# Shaping a minibinder against a DUF3284 protein

The target, a DUF3284 domain-containing protein from Ignavigranum ruoffiae: MKITKTYSTTAEAYFDSILTSLRADYKRSTGKHLETNQQLTGLKYITSFGNKGTQQAEVEIVELIENQRYRAIISSNRGKQIITYDIDSLSPNQIRVNYEEIVEQTDFFTKWNYKLLSILFRKSLQKKMEAQLDFIFNKI

The starting binder, 75 residues long: MSETVEELAERAIDILKEGGPNAFKDVFDVLQEYIDNLEPDDPDDAPEYRRFDILDVLADIQEVITVAFNYLASQ

Modelled complex:
Amino acid sequence: MKITKTYSTTAEAYFDSILTSLRADYKRSTGKHLETNQQLTGLKYITSFGNKGTQQAEVEIVELIENQRYRAIISSNRGKQIITYDIDSLSPNQIRVNYEEIVEQTDFFTKWNYKLLSILFRKSLQKKMEAQLDFIFNKI
Amino acid sequence: MSETVEELAERAIDILKEGGPNAFKDVFDVLQEYIDNLEPDDPDDAPEYRRFDILDVLADIQEVITVAFNYLASQ
């Protein structure tokens, strides 16, 4: 899945908002704070999500390029999601955010069922992910 | 979430039982509305990109479709 949106902010502000979400999820999931000087590339932790908190995934931060790229791998029993935020500065106060999610599903889905469902509901799924990108902007 | 997978499957089954000319479209619209109305589990947490998981949502949709159409096949 690929989504592109523009926002009236700086690349630094948007990137810092993404890291704020990471730090909050890390604290919620582990009970610990990430130190200000801690290297985040290579960070791994288990996050819980879903209706009853029964879904678990491992988050691995695989690439951070300051104010430009955030890339993480999210691994669960249902599949692996490679998530990339790329931030382009268009002007001093306008950015373009390119979001990409690549999914490598396990046998939990039949290969055809995942592709069919993702195509059938693509519009609704894209709207939900656009709302997530908007949330990152709105909390700056 | 406001609606469980079980409740959603019952709604889909009820639509299929009535069997109107738009039954399949109506089931699709119900499932699409479910996705559109999903909210994060815990609004106090900041990392919303972990509270909405496409794989988790599509797993629920797959289960609903399976339950509903297995019911039809048994009629």
């Amino acid at each position: 899945m690929k989504i592109t949106k523009t926002y009236s902010t700086t690349a630094e502000a948007y990137f810092d908002s993404i890291l704020t979400s990471l730090r909050a999820d890390y604290k919620r999931s582990t009970g610990k704070h990430l130190e200000t000087n801690q290297q985040l590339t290579g960070l791994k932790y288990i996050t819980s999500f879903g209706n009853k908190g029964t879904q678990q995934a491992e988050v691995e931060i695989v690439e951070l390029i300051e104010n430009q790229r955030y890339r993480a791998i999210i691994s669960s029993n249902r599949g692996k999601q490679i998530i990339t935020y790329d931030i382009d500065s268009l002007s001093p106060n306008q950015i373009r955010v390119n979001y990409e999610e690549i999914v490598e599903q396990t046998d939990f889905f039949t290969k055809w069922n995942y592709k069919l469902l993702s195509i059938l509901f693509r519009k609704s799924l894209q709207k939900k992910m656009e709302a997530q990108l908007d949330f990152i902007f709105n909390k700056i | 979430m406001s609606e469980t997978v079980e409740e959603l499957a019952e709604r889909a089954i009820d639509i299929l039982k009535e069997g109107g000319p738009n039954a399949f479209k109506d089931v699709f619209d119900v499932l699409q509305e479910y996705i559109d109305n999903l909210e994060p589990d815990d609004p106090d947490d900041a990392p919303e990109y972990r509270r909405f998981d496409i794989l988790d949502v599509l797993a629920d949709i797959q289960e609903v479709i399976t339950v509903a159409f297995n019911y039809l096949a048994s009629q």

The site spans target helices, strands and loops. The binder's helix 2 lies against target Leu120, Phe121 and Ser124, a connecting loop runs past target Ser21 and Gln132, and helix 3 rests near target Arg78, Phe109 and Tyr114.

All structures and outcomes here are computed, and none has been measured. Each design makes two substitutions in the template, the best binder so far. Substituted residues always belong to the binder, and their contact partners to the target.

## Along helix 2

Q: Which way do p.Phe28Tyr and p.Asp36Glu shift predicted affinity?

A: Upward; affinity likely rises. In helix 2, Tyr28 preserves the packing on Leu120 and Phe121 and adds a hydrogen bond to the Leu120 backbone. The longer Glu36 keeps its hydrogen bond to Ser124 and reaches Lys127 for a salt bridge. Either gain could matter, and both enter the template.

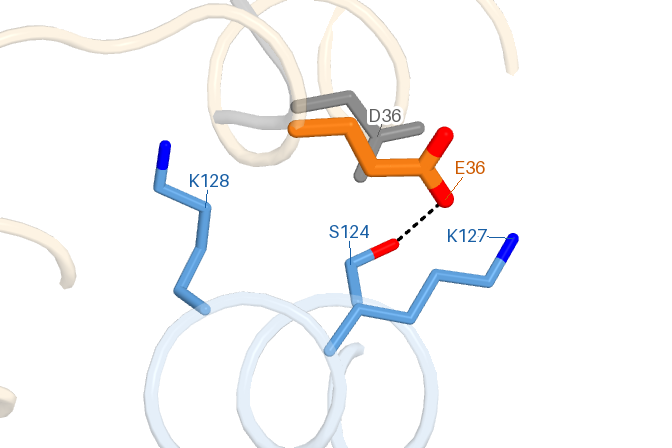
Position 36 with p.Asp36Glu, the old side chain gray, the new one orange, and target Ser124, Lys127 and Lys128 blue. These views use one predicted model apiece and draw its polar contacts as dashes; the discussion ignores those that don't recur across predictions.

Q: Do p.Gln32Glu and p.Asp45Ala compromise binding relative to the template?

A: Yes, predicted binding suffers. Glu32 stays on Phe121 and gains a hydrogen bond to Ser124. In the loop, however, Ala45 gives up the packing and backbone hydrogen bond that aspartate makes with Arg28. That lost support may outweigh the gain, and the template stands.

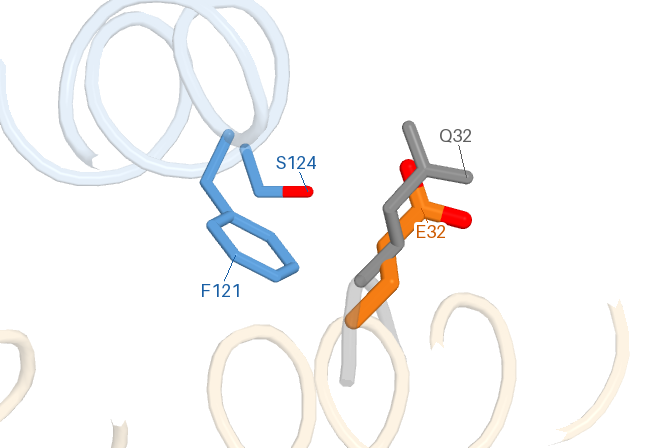
The p.Gln32Glu substitution beside target Phe121 and Ser124.

## Helix 3 and its surroundings

Q: Do p.Glu36Gln and p.Leu58Glu strengthen binding?

A: No, modelled binding gets much weaker. Neutral Gln36 forfeits the Lys127 salt bridge. Leu58, in helix 3, nestles among Phe109, Tyr114, Leu117, Ser118 and Leu125, whereas glutamate keeps only Tyr114 and Leu117. A charge in this greasy pocket is probably costly. Neither substitution is kept.

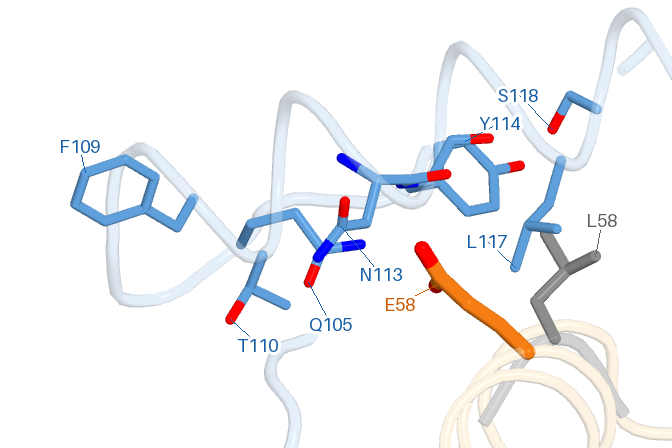
A view of p.Leu58Glu with target Phe109, Tyr114, Leu117 and Ser118.

Q: Do p.Glu48Arg and p.Leu58Thr leave binding unchanged?

A: No, predicted binding falls sharply. The loop's Glu48 hydrogen-bonds to Ser21 and pairs with Lys139, while arginine reverses the charge and only grazes Phe135. Small, polar Thr58 loses Phe109, Ser118 and Leu125. Both changes plausibly hurt, and both are dropped.

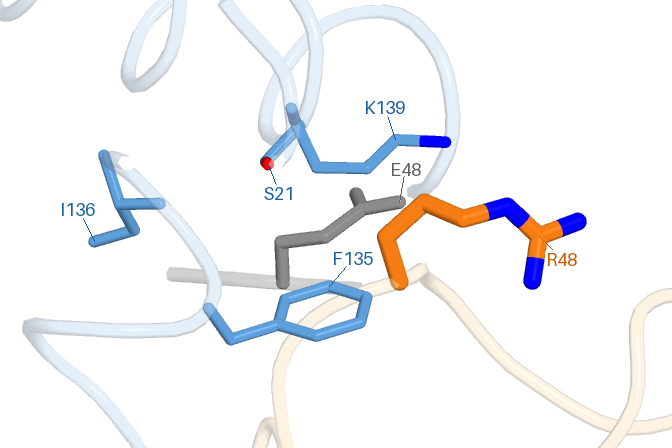
The p.Glu48Arg substitution near target Ser21, Phe135, Ile136 and Lys139.

Q: In which direction do p.Arg50Phe and p.Leu58Arg move affinity?

A: Downward; affinity likely drops a long way. Phe50 broadens the loop's packing from Ile74 to include Phe49 and Ile83. Arg58 hydrogen-bonds to Tyr114 and Ser118 but packs only against Tyr114. Polar bonds seem a poor exchange for leucine's fit, so the template remains.

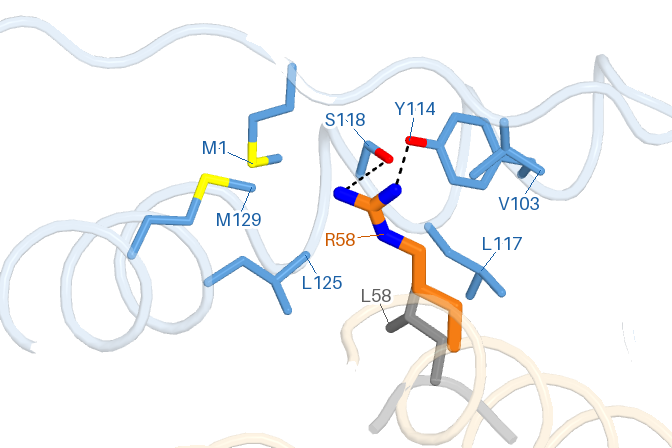
A view of p.Leu58Arg with target Tyr114, Leu117, Ser118 and Leu125.

Q: Do p.Leu31Met and p.Val57Ile compromise binding?

A: No, they are a predicted improvement. Met31 in helix 2 still touches Phe121, and Ile57 in helix 3 still touches Leu125, which binder Ile54 now also reaches. Snugger hydrophobic packing is possible, although such similar contacts explain little. Both substitutions join the template.

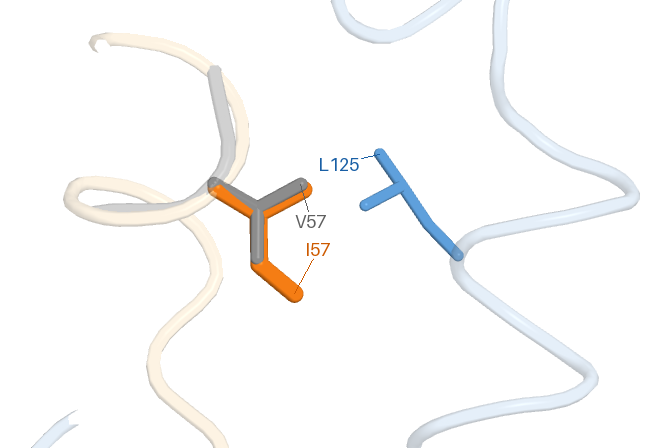
The p.Val57Ile substitution next to target Leu125.

## The connecting loop and the helices beside it

Q: Do p.Leu38Asn and p.Phe52Met strengthen binding?

A: No, computed binding is far weaker. Asn38 retains a backbone hydrogen bond to Lys128 but stops packing on Asn51. Phe52 lies on Lys128 and Met129, with a backbone hydrogen bond to Gln132; methionine instead meets Phe49 and Ile74. The ring may help seat the loop, and the template keeps it.

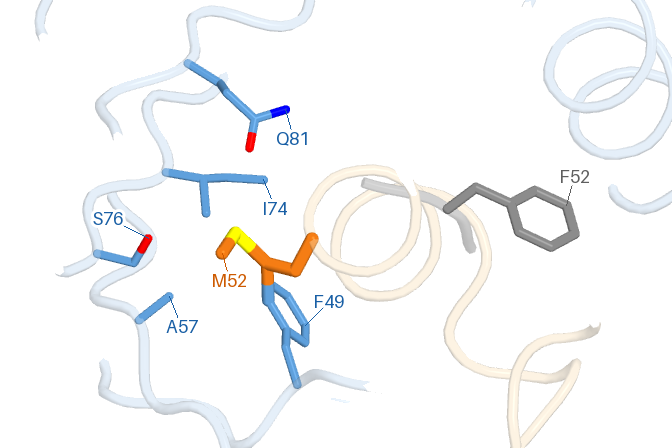
A view of p.Phe52Met near target Phe49, Ile74 and Gln81, with the old binder laid onto the new pose.

Q: Do p.Glu39Ile and p.Gln62Arg leave binding unchanged?

A: No, predicted binding declines steeply. Ile39 gains loop packing on Lys128 and Ala131, where glutamate only brushes Asn51. In helix 3, Arg62 abandons glutamine's contacts with Phe109 and Trp112. The whole binder also shifts, making the cause hard to place. The pair is discarded.

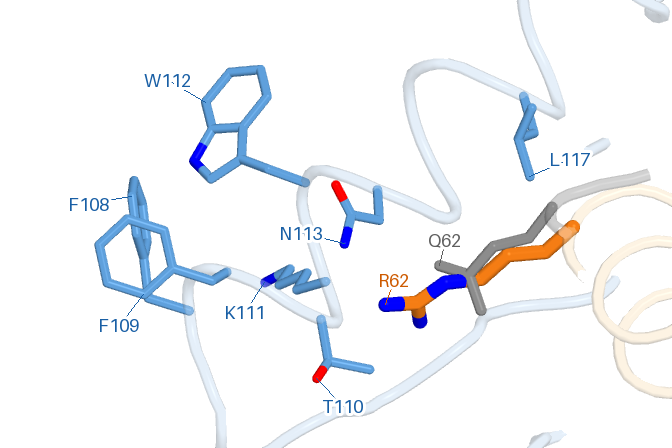
The p.Gln62Arg substitution with target Phe109, Trp112, Asn113 and Leu117.

Q: Which way do p.Phe52Ile and p.Ala59Glu push affinity?

A: Downward; affinity likely drops. Ile52 holds Lys128 but loses Met129 and the Gln132 hydrogen bond, again suggesting that the ring fits better. Glu59 in helix 3 trades alanine's packing on Arg78 and Phe108 for a salt bridge with Arg78. The template stays.

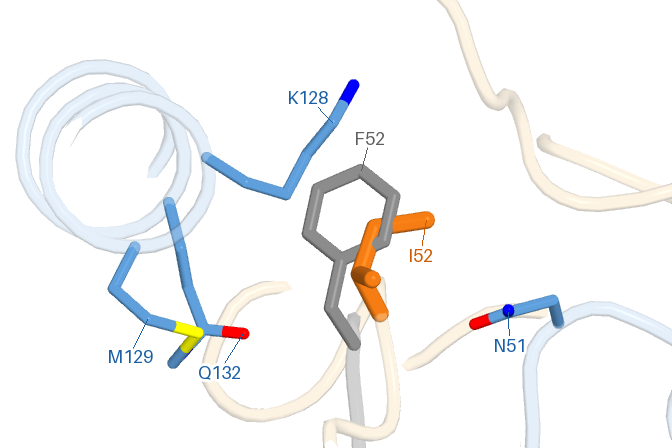
A view of p.Phe52Ile beside target Lys128, Met129 and Gln132.

Q: Do p.Arg51Trp and p.Ile61Leu compromise binding?

A: Yes, severely, according to the prediction. Trp51 packs on Gln132 but loses arginine's backbone hydrogen bond there and its contact with Phe135. Leu61 in helix 3 keeps Phe121 and adds Leu117. Other loop contacts vanish too, so a displaced loop is the likelier explanation. Neither substitution goes forward.

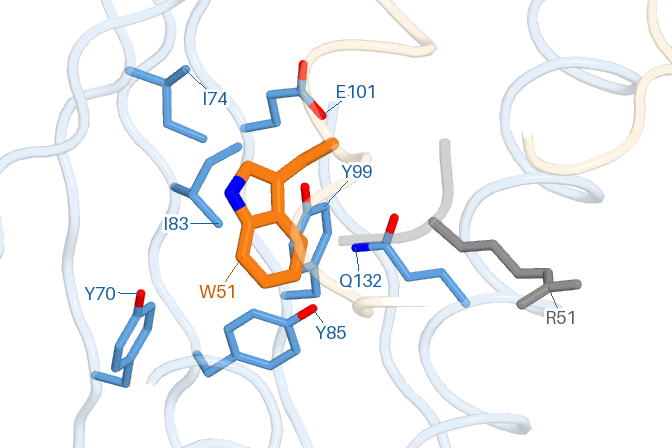
The p.Arg51Trp substitution with target Tyr70, Ile83, Tyr85 and Gln132, the old binder laid onto the new pose.

Q: Do p.Asp45Tyr and p.Leu58Gln strengthen binding?

A: No, modelled binding weakens greatly. Tyr45 preserves both interactions with Arg28 and adds Gly53. Gln58 retains only Tyr114 and Leu117, suggesting that even an uncharged polar group suits this pocket poorly. The template is unaltered.

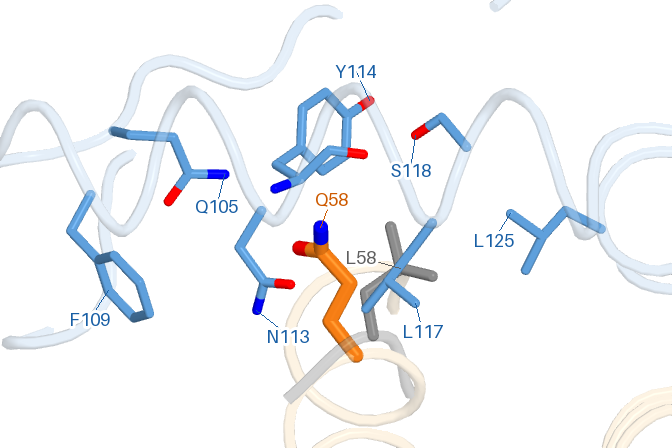
A view of p.Leu58Gln among target Phe109, Tyr114, Leu117 and Leu125.

Q: Do p.Asp41Asn and p.Leu58Ile leave binding unchanged?

A: Yes, predicted binding is about the same. Asn41 loses the loop's contacts with Asn51 and Lys52, apparently at little cost. Ile58 misses Phe109 but keeps Tyr114, Leu117, Ser118 and Leu125. Unlike the polar replacements, it seems to supply the hydrocarbon bulk the pocket favors. With no gain, the template holds.

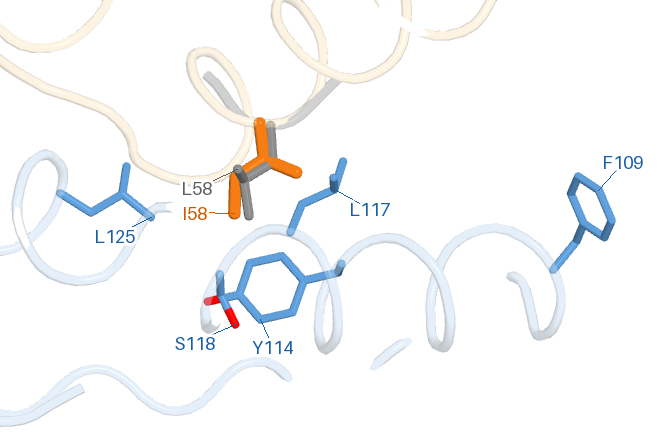
The p.Leu58Ile substitution with target Phe109, Tyr114, Leu117, Ser118 and Leu125.

## Where the loop meets the helices

Q: In which direction do p.Asp53Asn and p.Leu55Asp shift affinity?

A: Downward; affinity likely falls. Asn53 keeps the Gln81 hydrogen bond and removes a negative charge near Glu101. Early in helix 3, Asp55 keeps Val103 and hydrogen-bonds to Gln105, but surrenders leucine's packing on Arg78, Gly79, Gln81, Phe109 and Tyr114. That loss probably dominates, and the pair is set aside.

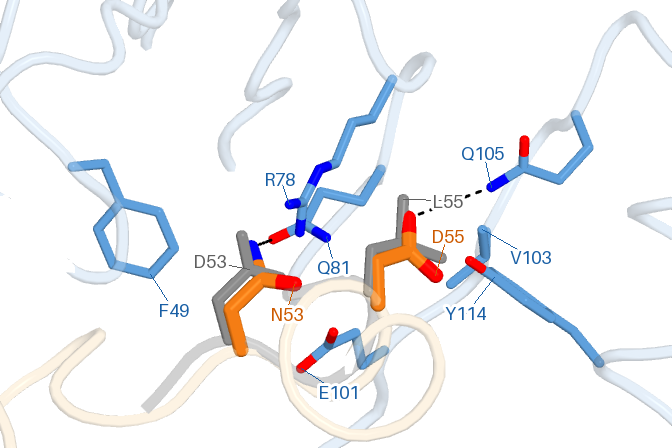
A view of p.Leu55Asp and p.Asp53Asn with target Arg78, Gln81, Glu101, Val103 and Gln105.

Q: Do p.Leu38Ile and p.Asp45Thr compromise binding?

A: No, they roughly match the template in the prediction. Ile38 reproduces leucine's contacts with Asn51 and Lys128. Thr45 loses the backbone hydrogen bond to Arg28 but still packs there, which may be enough. Neither is adopted.

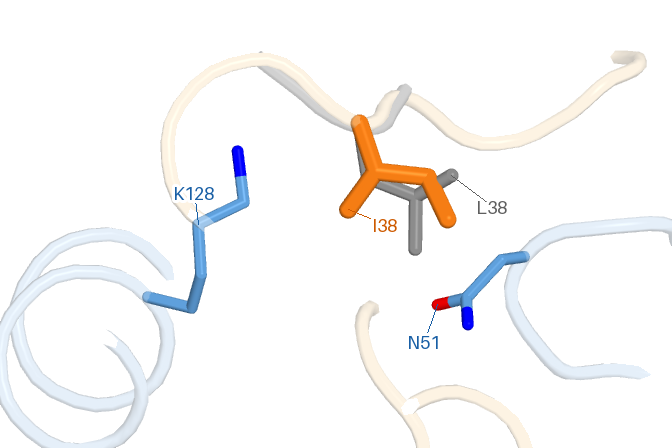
The p.Leu38Ile substitution beside target Asn51 and Lys128.

Q: Do p.Gln32Asp and p.Asp41Glu strengthen binding?

A: No, computed binding stays about the same. Asp32 remains on Phe121 and gains a hydrogen bond to Ser124 as binder Glu36 loses its own, perhaps an even trade. Glu41 repeats aspartate's contacts with Asn51 and Lys52. The template continues as it is.

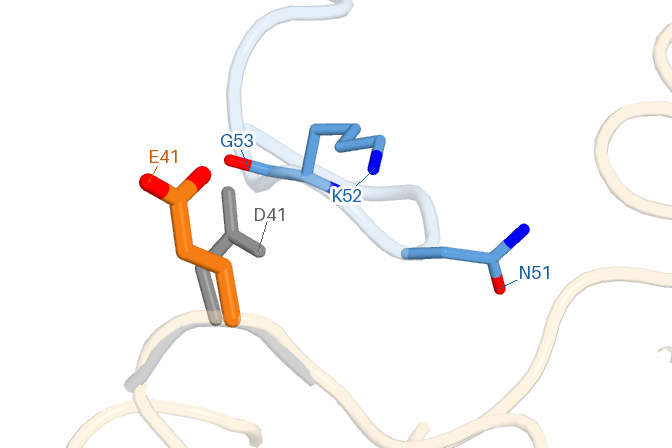
A view of p.Asp41Glu with target Asn51, Lys52 and Gly53.

Q: Do p.Asp45Glu and p.Asp53Ser leave binding unchanged?

A: No, predicted binding goes up. Glu45 still packs on Arg28, without the backbone hydrogen bond. Ser53 keeps the Gln81 hydrogen bond while shedding the charge near Glu101, and binder Ile54 gains a backbone hydrogen bond to that glutamate. Relieved repulsion may help, though Asn53 offers it too and loses alongside Asp55, so neither substitution can claim sole credit. Both enter the template.

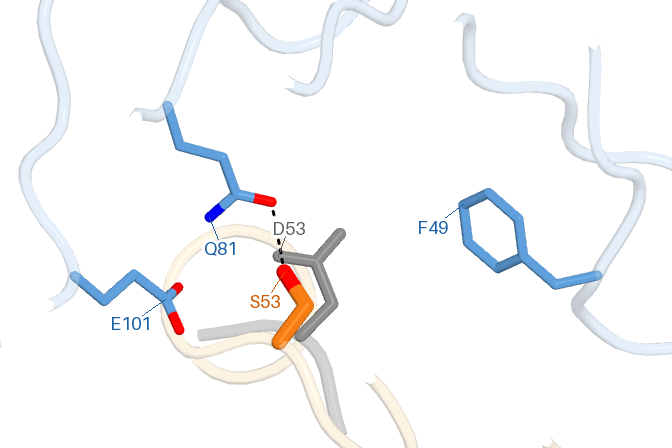
The p.Asp53Ser substitution near target Phe49, Gln81 and Glu101.

Q: Which way do p.Arg51Lys and p.Ile54Glu move affinity?

A: Downward; affinity likely drops. Lys51 keeps the charge but has no lasting contact, whereas arginine engages Gln132 and Phe135. Glu54, at the start of helix 3, hydrogen-bonds to Tyr114 but loses Met129 and brings a negative charge close to Glu101. Either could be responsible, and both are left out.

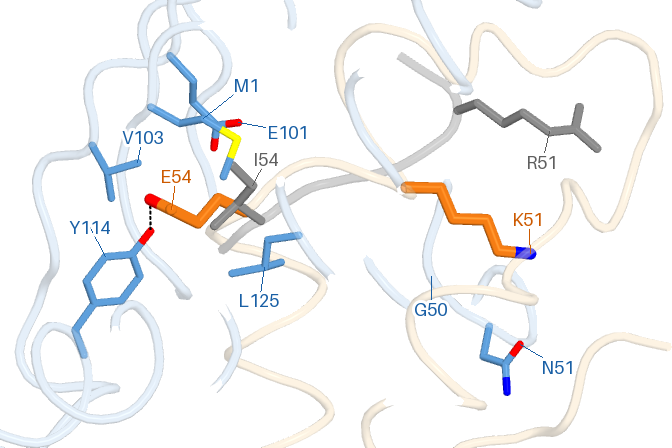
A view of p.Ile54Glu and p.Arg51Lys with target Met1, Glu101, Tyr114 and Leu125.

## The whole interface

The best design overall carries p.Phe28Tyr, p.Leu31Met, p.Asp36Glu, p.Asp45Glu, p.Asp53Ser and p.Val57Ile. It is predicted to bind far better than the starting binder, with a confidently modelled interface.

Its sequence: MSETVEELAERAIDILKEGGPNAFKDVYDVMQEYIENLEPDDPDEAPEYRRFSILDILADIQEVITVAFNYLASQ

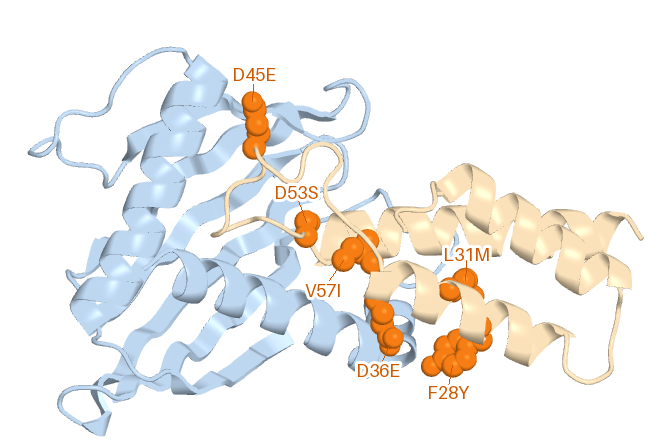
The final complex, with the target pale blue, the binder pale orange and side chains that differ from the start as orange spheres.

What does this target want? The predictions favor a hydrophobic core: binder Ile54, Leu55, Ile57 and Leu58 against the surface around target Phe109, Tyr114 and Leu125, with binder Tyr28, Met31 and Ile61 covering target Phe121. The evidence is strongest at position 58, where leucine or isoleucine serves and every polar replacement comes with a large predicted loss. Binder Phe52, Arg51 and Gln62 also appear worth preserving.

Around that core, the predictions favor glutamates at binder positions 36 and 48, facing target Lys127 and Lys139, a side chain at 45 that reaches target Arg28, and a small neutral hydrogen-bonding residue at 53 for target Gln81. Since substitutions come in pairs, these assignments remain inferences. The models suggest avoiding negative charge beside target Glu101, reversing the charge at binder position 48, and trading core packing for a new hydrogen bond or salt bridge.